The target is a DUF6318 domain-containing protein from Actinomycetaceae, possibly just one domain of the full protein. The site in question spans strands, short helical stretches and loops. The binder is a 119-residue nanobody, numbered sequentially along its chain rather than by an antibody scheme. All structures and binding effects here are computed predictions, not measurements.

Target sequence: MSEDSVAGAIAAGQYLFTLLDYATITGDIAPLSPLAGEQCDWCQHQIAKREETDFRPRQATVFSFSDARGRWNDPIAAYTVQFSVSHPPNPVMNRKGAEKTDRAEEFFVTMRIFRSGSNWIVDAVGMNDDILDGGV

Starting nanobody: QVQLVESGGGLVQAGGSLRLSCAASGITSRLYYMGWYRQAPGKERELVAGIPIGRGKTYYADSVKGRFTISRDNAKNTVYLQMNSLKPEDTAVYYCAAISANSVDKYYWGQGTQVTVSS

This is the structural model for those sequences.
Amino acid sequence: MSEDSVAGAIAAGQYLFTLLDYATITGDIAPLSPLAGEQCDWCQHQIAKREETDFRPRQATVFSFSDARGRWNDPIAAYTVQFSVSHPPNPVMNRKGAEKTDRAEEFFVTMRIFRSGSNWIVDAVGMNDDILDGGV
Amino acid sequence: QVQLVESGGGLVQAGGSLRLSCAASGITSRLYYMGWYRQAPGKERELVAGIPIGRGKTYYADSVKGRFTISRDNAKNTVYLQMNSLKPEDTAVYYCAAISANSVDKYYWGQGTQVTVSS
Repeated sequence: MSEDSVAGAIAAGQYLFTLLDYATITGDIAPLSPLAGEQCDWCQHQIAKREETDFRPRQATVFSFSDARGRWNDPIAAYTVQFSVSHPPNPVMNRKGAEKTDRAEEFFVTMRIFRSGSNWIVDAVGMNDDILDGGV
Repeated sequence: QVQLVESGGGLVQAGGSLRLSCAASGITSRLYYMGWYRQAPGKERELVAGIPIGRGKTYYADSVKGRFTISRDNAKNTVYLQMNSLKPEDTAVYYCAAISANSVDKYYWGQGTQVTVSS
């Protein structure tokens, strides 16, 4: 059962990163298409990177999420959600097969997400945007 | 970057009408939303009316329903606020606001236009 709620929107936003990690491991971007809105430039860029002819599947990024918050924006009929995303250092391979280690990172994401029928659509993603005011 | 220019404000007697215009320029991607806000002296800025360009529904604050109509002209990237049956409590600076499709919850604001309704 899918809920049209702030909690549901947060879960959908975090699930996008889970599907990005799945695509990184497997090369399979098909699960992203229903969730990643056509108007989401960031989303479409992530898909395009994984469709490049020299893309090589690699070790999972292992995303962790924290500090989730969100609100409904009535005039635009969409949720704005925010959370921190982190991952540990990961070994990666470049296009030439040379191994290197990605460093640990933490970044703050903001997303515009809406419900369309029974589906969630991520309409925009921003990085390190201003923190939503929880009370206002 | 997106620039918003309001016009059409002025002094009007109670019961009168005004039509505000907001022209958007500097657009490198489509707009997602445009709206009108107002701020009276000593009060918080409040949403008056909003019109989605993408998805959503036209919105009106309860205090203006039936009196104000928001509309837009897609060819000109212009939004209008038709204000009828004006009351002294409608006196405020009226601001146009917009969100572009590439922004998440970041508003662009105009300079504002004064509306004064005398009794």

Each round makes one swap in the working design, the best nanobody so far, and is judged against it.

Round 1. What does alanine in place of Ser103, in CDR3, do? The starting nanobody has no reliable docked position, so the serine has no known partners.

Result: The predicted effect is neutral, and the serine stays. Removing its hydroxyl leaves the docking uncertain.

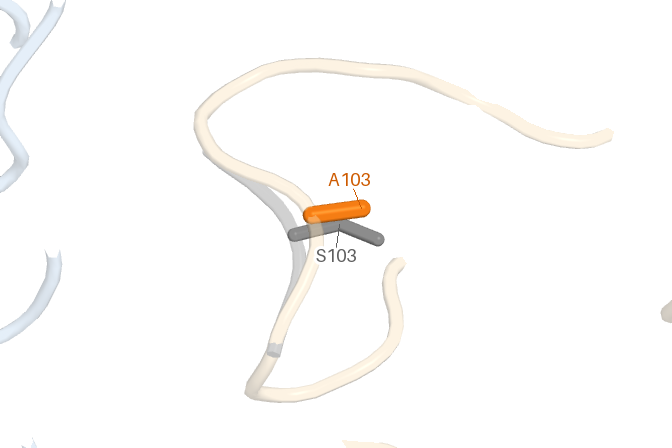
Alanine in place of Ser103, with the old side chain gray and the new one orange; target residues, blue in close-ups, are too distant to appear. Each close-up shows one of several predicted models, with close polar atoms joined by dashes; a bond that most other predictions lack is treated as absent in the text.

Round 2. How does phenylalanine in place of Arg30, in CDR1, fare? The arginine's contacts are likewise unknown.

Result: The variant is less likely to bind, by the model, and is dropped. Losing a positive charge might matter against this acidic target, but no dependable pose supports that inference.

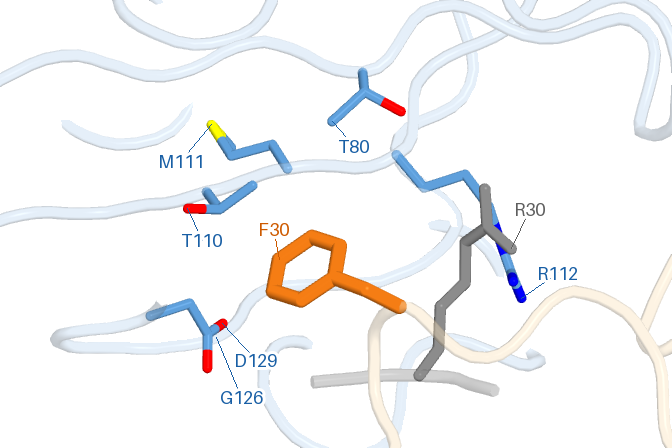
Phenylalanine in place of Arg30, the old binder laid onto the new pose, with target Thr80, Thr110 and Arg112.

Round 3. What follows from histidine in place of Val104, a CDR3 residue with no established contacts?

Result: The predicted effect is negative, so valine remains. Histidine is larger and more polar, but with docking unresolved, neither property can be blamed.

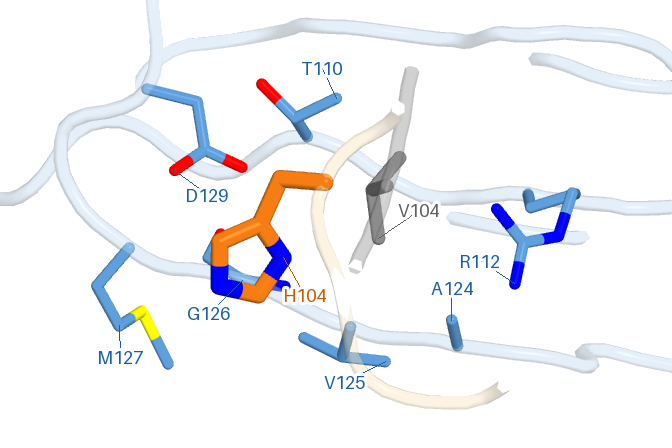
Histidine in place of Val104, with target Thr110, Arg112, Ala124 and Val125.

Round 4. What about leucine in place of Arg55, in CDR2, whose partners are also undetermined?

Result: The swap is predicted to destabilize the complex and is discarded. Again an arginine gives way to a hydrophobic residue, though no trustworthy contacts explain the loss.

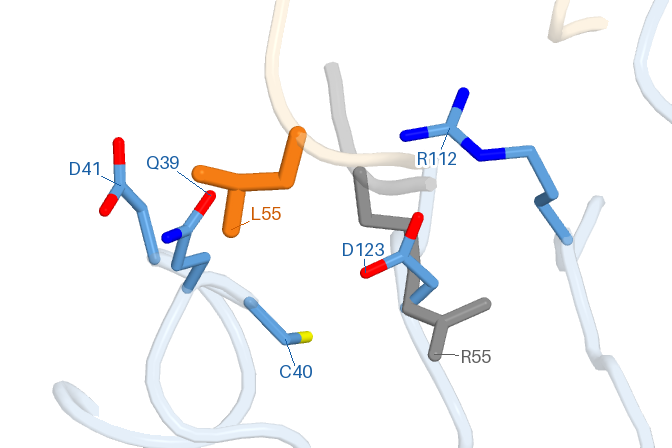
Leucine in place of Arg55, the old binder laid onto the new pose, with target Gln39, Asp41 and Arg112.

Round 5. How does glutamine in place of Asp105, in CDR3, compare? The aspartate has no assignable contacts.

Result: By the model, binding is about equally likely, and the working design stands. Docking stays uncertain; removing this negative charge is apparently not enough.

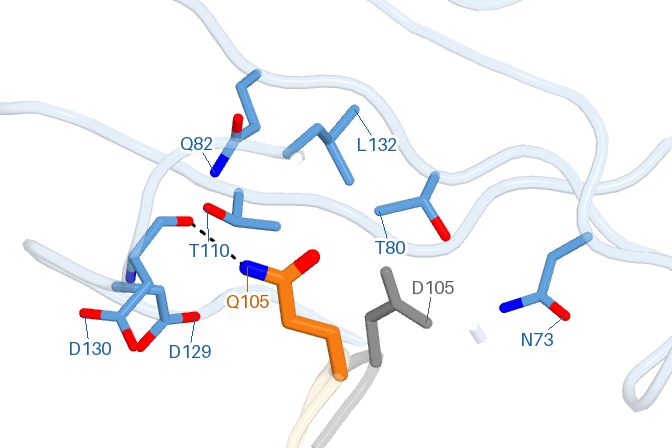
Glutamine in place of Asp105, with target Thr80, Thr110, Asp129 and Asp130.

Round 6. What happens with phenylalanine in place of Tyr32, in CDR1, which cannot yet be located against the target?

Result: The prediction hardly moves, and tyrosine stays. Without a settled pose, this says little about its hydroxyl.

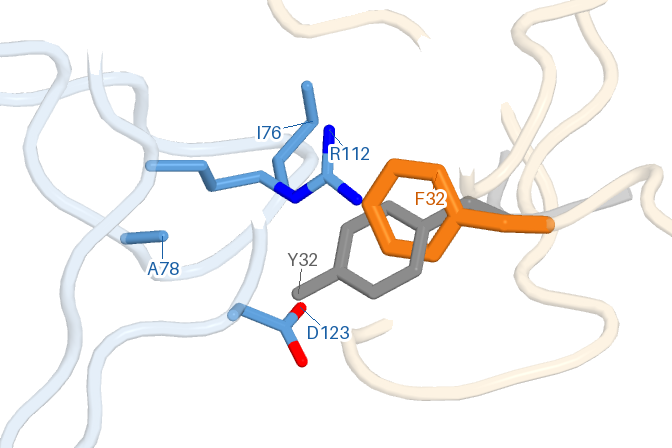
Phenylalanine in place of Tyr32, with target Ile76, Arg112 and Asp123.

Round 7. What does glutamate in place of Ala101, another CDR3 residue without known partners, do?

Result: The swap is predicted to leave stability about the same and is not kept. The added charge brings no convincing pose.

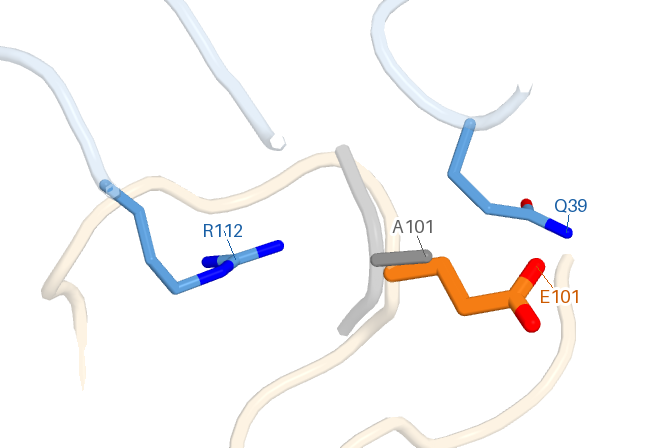
Glutamate in place of Ala101, with target Gln39 and Arg112.

Round 8. How does threonine in place of Asp105 fare? The aspartate's contacts remain undefined.

Result: The predicted effect is positive, and this becomes the working design. A credible pose emerges, with Thr105 packing against and hydrogen-bonding to target Asp129, which an aspartate would tend to repel. Since glutamine is also neutral, threonine's hydroxyl or shape probably contributes too.

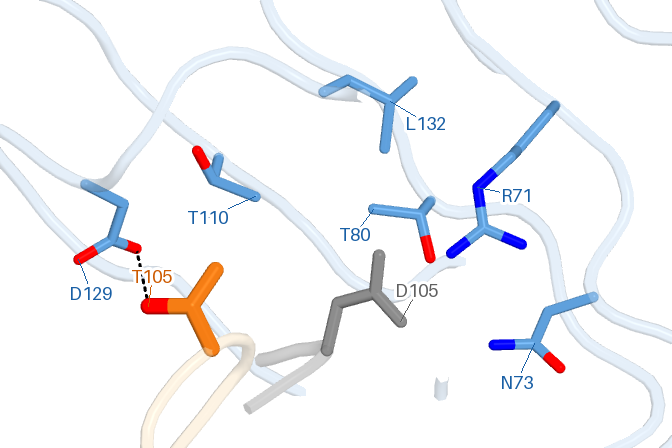
Threonine in place of Asp105, with target Thr80, Thr110 and Asp129.

Round 9. What comes of proline in place of Ser100, a CDR3 residue that only grazes target Arg112?

Result: There is no appreciable predicted change, so serine stays. Proline makes no lasting target contact, and there is presumably little here to lose.

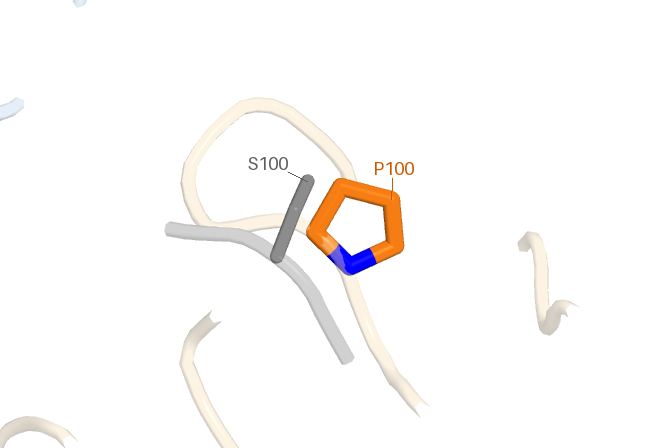
Proline in place of Ser100, with no target residue near enough to draw.

Round 10. What about arginine in place of Gly54, in CDR2, where glycine makes no consistent contact?

Result: The variant is far more likely to bind, by the model, and is carried forward. Arg54 packs against and hydrogen-bonds to target Gln39, while framework Leu47 gains packing on target Val136. The long side chain probably reaches a surface that glycine cannot, and its charge may suit nearby target Asp123.

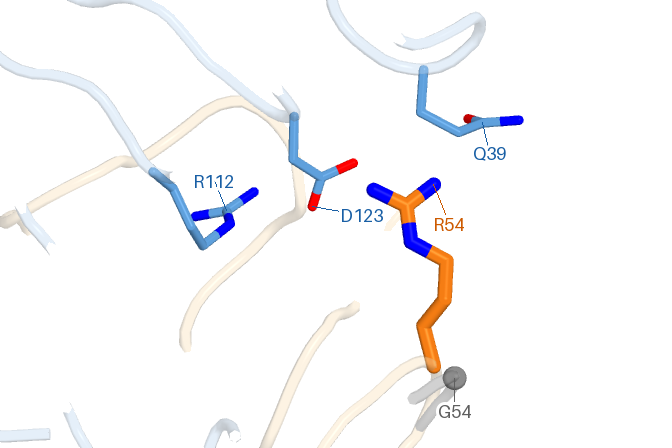
Arginine in place of Gly54, with target Gln39, Arg112 and Asp123.

Round 11. How does tryptophan in place of Tyr33 compare? This CDR1 tyrosine rests against target Pro75, Ile76 and Val136.

Result: The swap is predicted to destabilize the complex and is rejected. Tryptophan keeps the packing on Pro75 and Ile76 and hydrogen-bonds to Pro75's backbone, but loses Val136. The nanobody's Tyr32 also loses its hydrogen bond to target Asp123, and its Lys57 loses packing and a salt bridge with target Asp74. The larger ring may shift the neighboring loops, costing more than it adds.

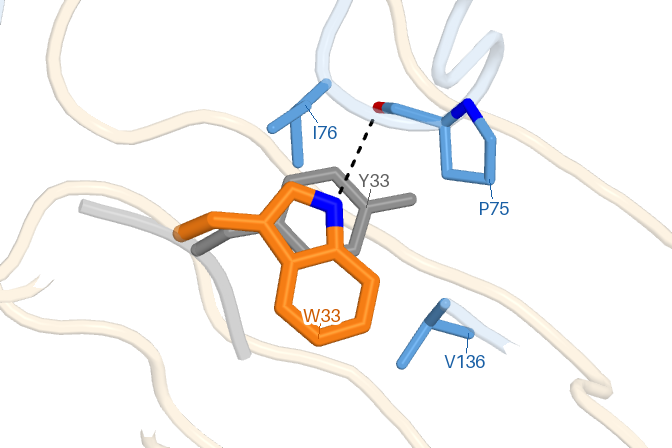
Tryptophan in place of Tyr33, with target Pro75, Ile76 and Val136.

Round 12. What follows from leucine in place of Tyr107? This CDR3 tyrosine packs on target Val136 and hydrogen-bonds to its backbone.

Result: The swap is predicted to stabilize the complex and joins the working design. Leucine packs against target Gly135 and Val136. The nanobody's Val104 gains backbone hydrogen bonds to target Arg112 and Asp130, and its Tyr32 trades a hydrogen bond with target Asp123 for one with the backbone of target Ile76. Framework Tyr37 and Leu47 lose their contacts with Val136. The smaller side chain plausibly lets CDR3 settle against the target, outweighing those losses.

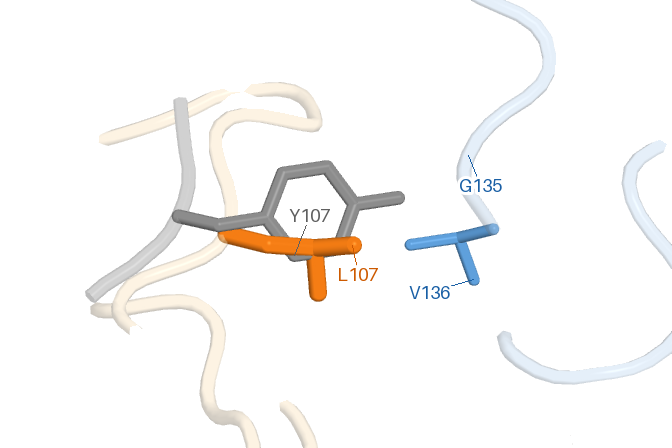
Leucine in place of Tyr107, with target Gly135 and Val136.

Round 13. What does valine in place of Pro52, a CDR2 residue lying against target Ile76, do?

Result: The model makes binding more likely, and valine is kept. It still packs on Ile76, while the nanobody's Arg55 and Lys57 now reach target Ala77 and its Tyr33 leaves target Pro75. Binder Arg54 loses a salt bridge with target Asp123 but also escapes the like charge of target Arg112. Removing proline's backbone constraint may let CDR2 fit better.

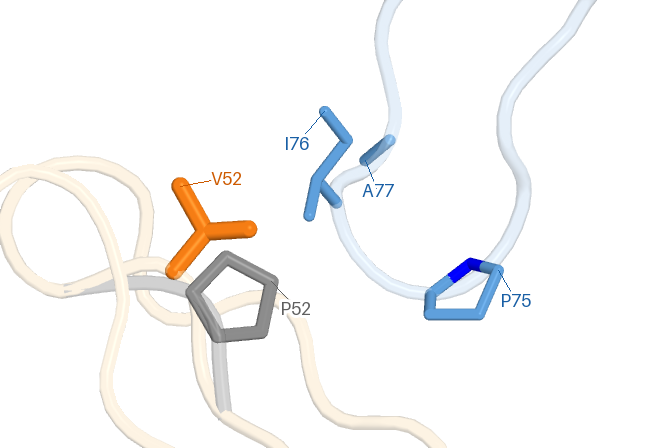
Valine in place of Pro52, with target Pro75, Ile76 and Ala77.

Round 14. How does tryptophan in place of Thr105 fare? The threonine now packs against target Thr80.

Result: The predicted effect is negligible, and threonine remains. Tryptophan lies against target Asp130, Ile131 and Leu132 instead, apparently an even exchange. Small size thus seems inessential here.

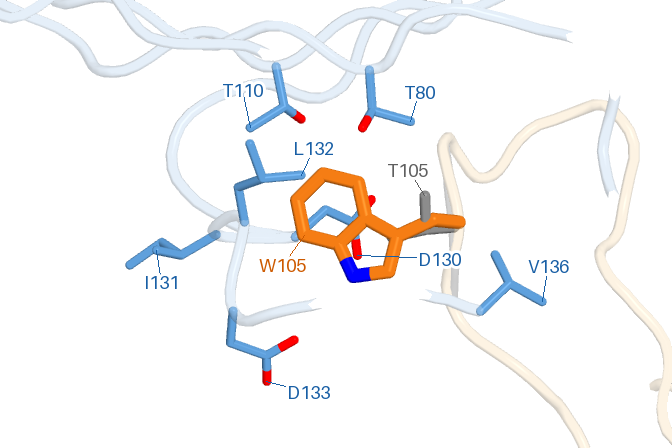
Tryptophan in place of Thr105, with target Thr80, Asp130, Ile131 and Leu132.

Round 15. What does phenylalanine in place of Tyr32 do in this setting? The tyrosine packs on target Ile76 and Arg112 and hydrogen-bonds to Ile76's backbone.

Result: Binding is about as likely as before, by the model, so tyrosine stays. Phenylalanine keeps the packing without the hydrogen bond, suggesting that the hydroxyl adds little.

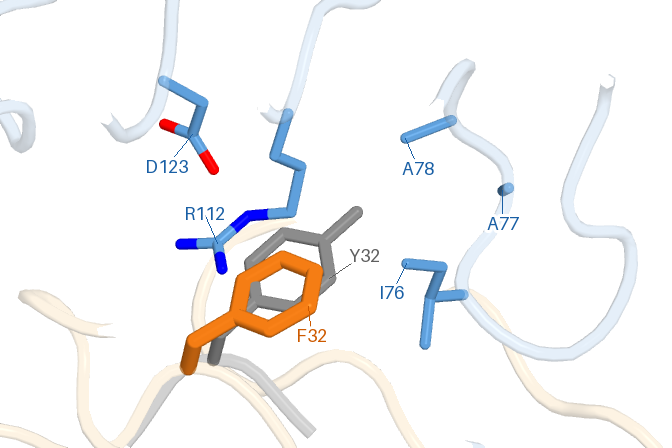
Phenylalanine in place of Tyr32, with target Ile76, Ala77 and Arg112.

The best design overall carries Val52, Arg54, Thr105 and Leu107. By the model, it is far more likely to bind than the starting nanobody, and its interface is predicted with confidence.

Final nanobody: QVQLVESGGGLVQAGGSLRLSCAASGITSRLYYMGWYRQAPGKERELVAGIVIRRGKTYYADSVKGRFTISRDNAKNTVYLQMNSLKPEDTAVYYCAAISANSVTKLYWGQGTQVTVSS

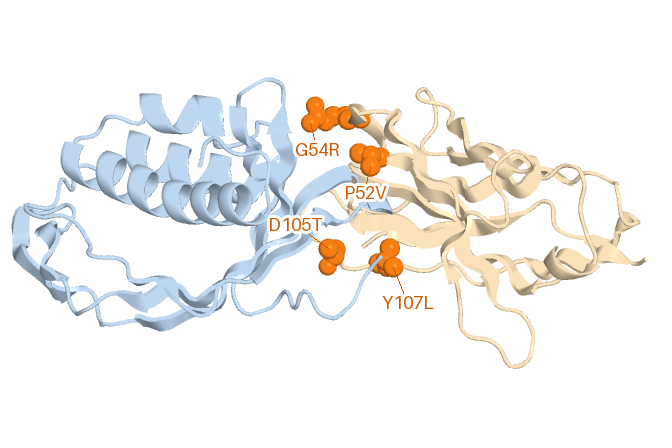
The whole final complex, target pale blue and binder pale orange, with side chains that differ from the start as orange spheres.

For this target, the predictions favor a CDR3 lying close against the strands. The binder's Val104 packs among target Thr110, Met111, Arg112, Ala124, Val125 and Asp130, and the backbone of binder Ala101, Ser103 and Val104 hydrogen-bonds to target Arg112. Threonine or tryptophan suits binder position 105, and leucine at 107 covers target Gly135 and Val136.

The predictions also favor hydrophobic packing around target Ile76, supplied by an aromatic ring at binder position 32, tyrosine at 33 and valine at 52, with binder Leu47 and Tyr59 on neighboring Pro75. Arginines serve well at the binder's other key positions: Arg54 meets target Gln39, Arg30 hydrogen-bonds to that glutamine and forms a salt bridge with target Asp41, and Arg55 rests on target Ala77 and Phe114.

The modelled results argue against tryptophan at binder position 33 and against returning to Pro52, Gly54, Asp105 or Tyr107. They also disfavor phenylalanine at 30, leucine at 55 and histidine at 104, though those swaps are tested only before a reliable pose exists.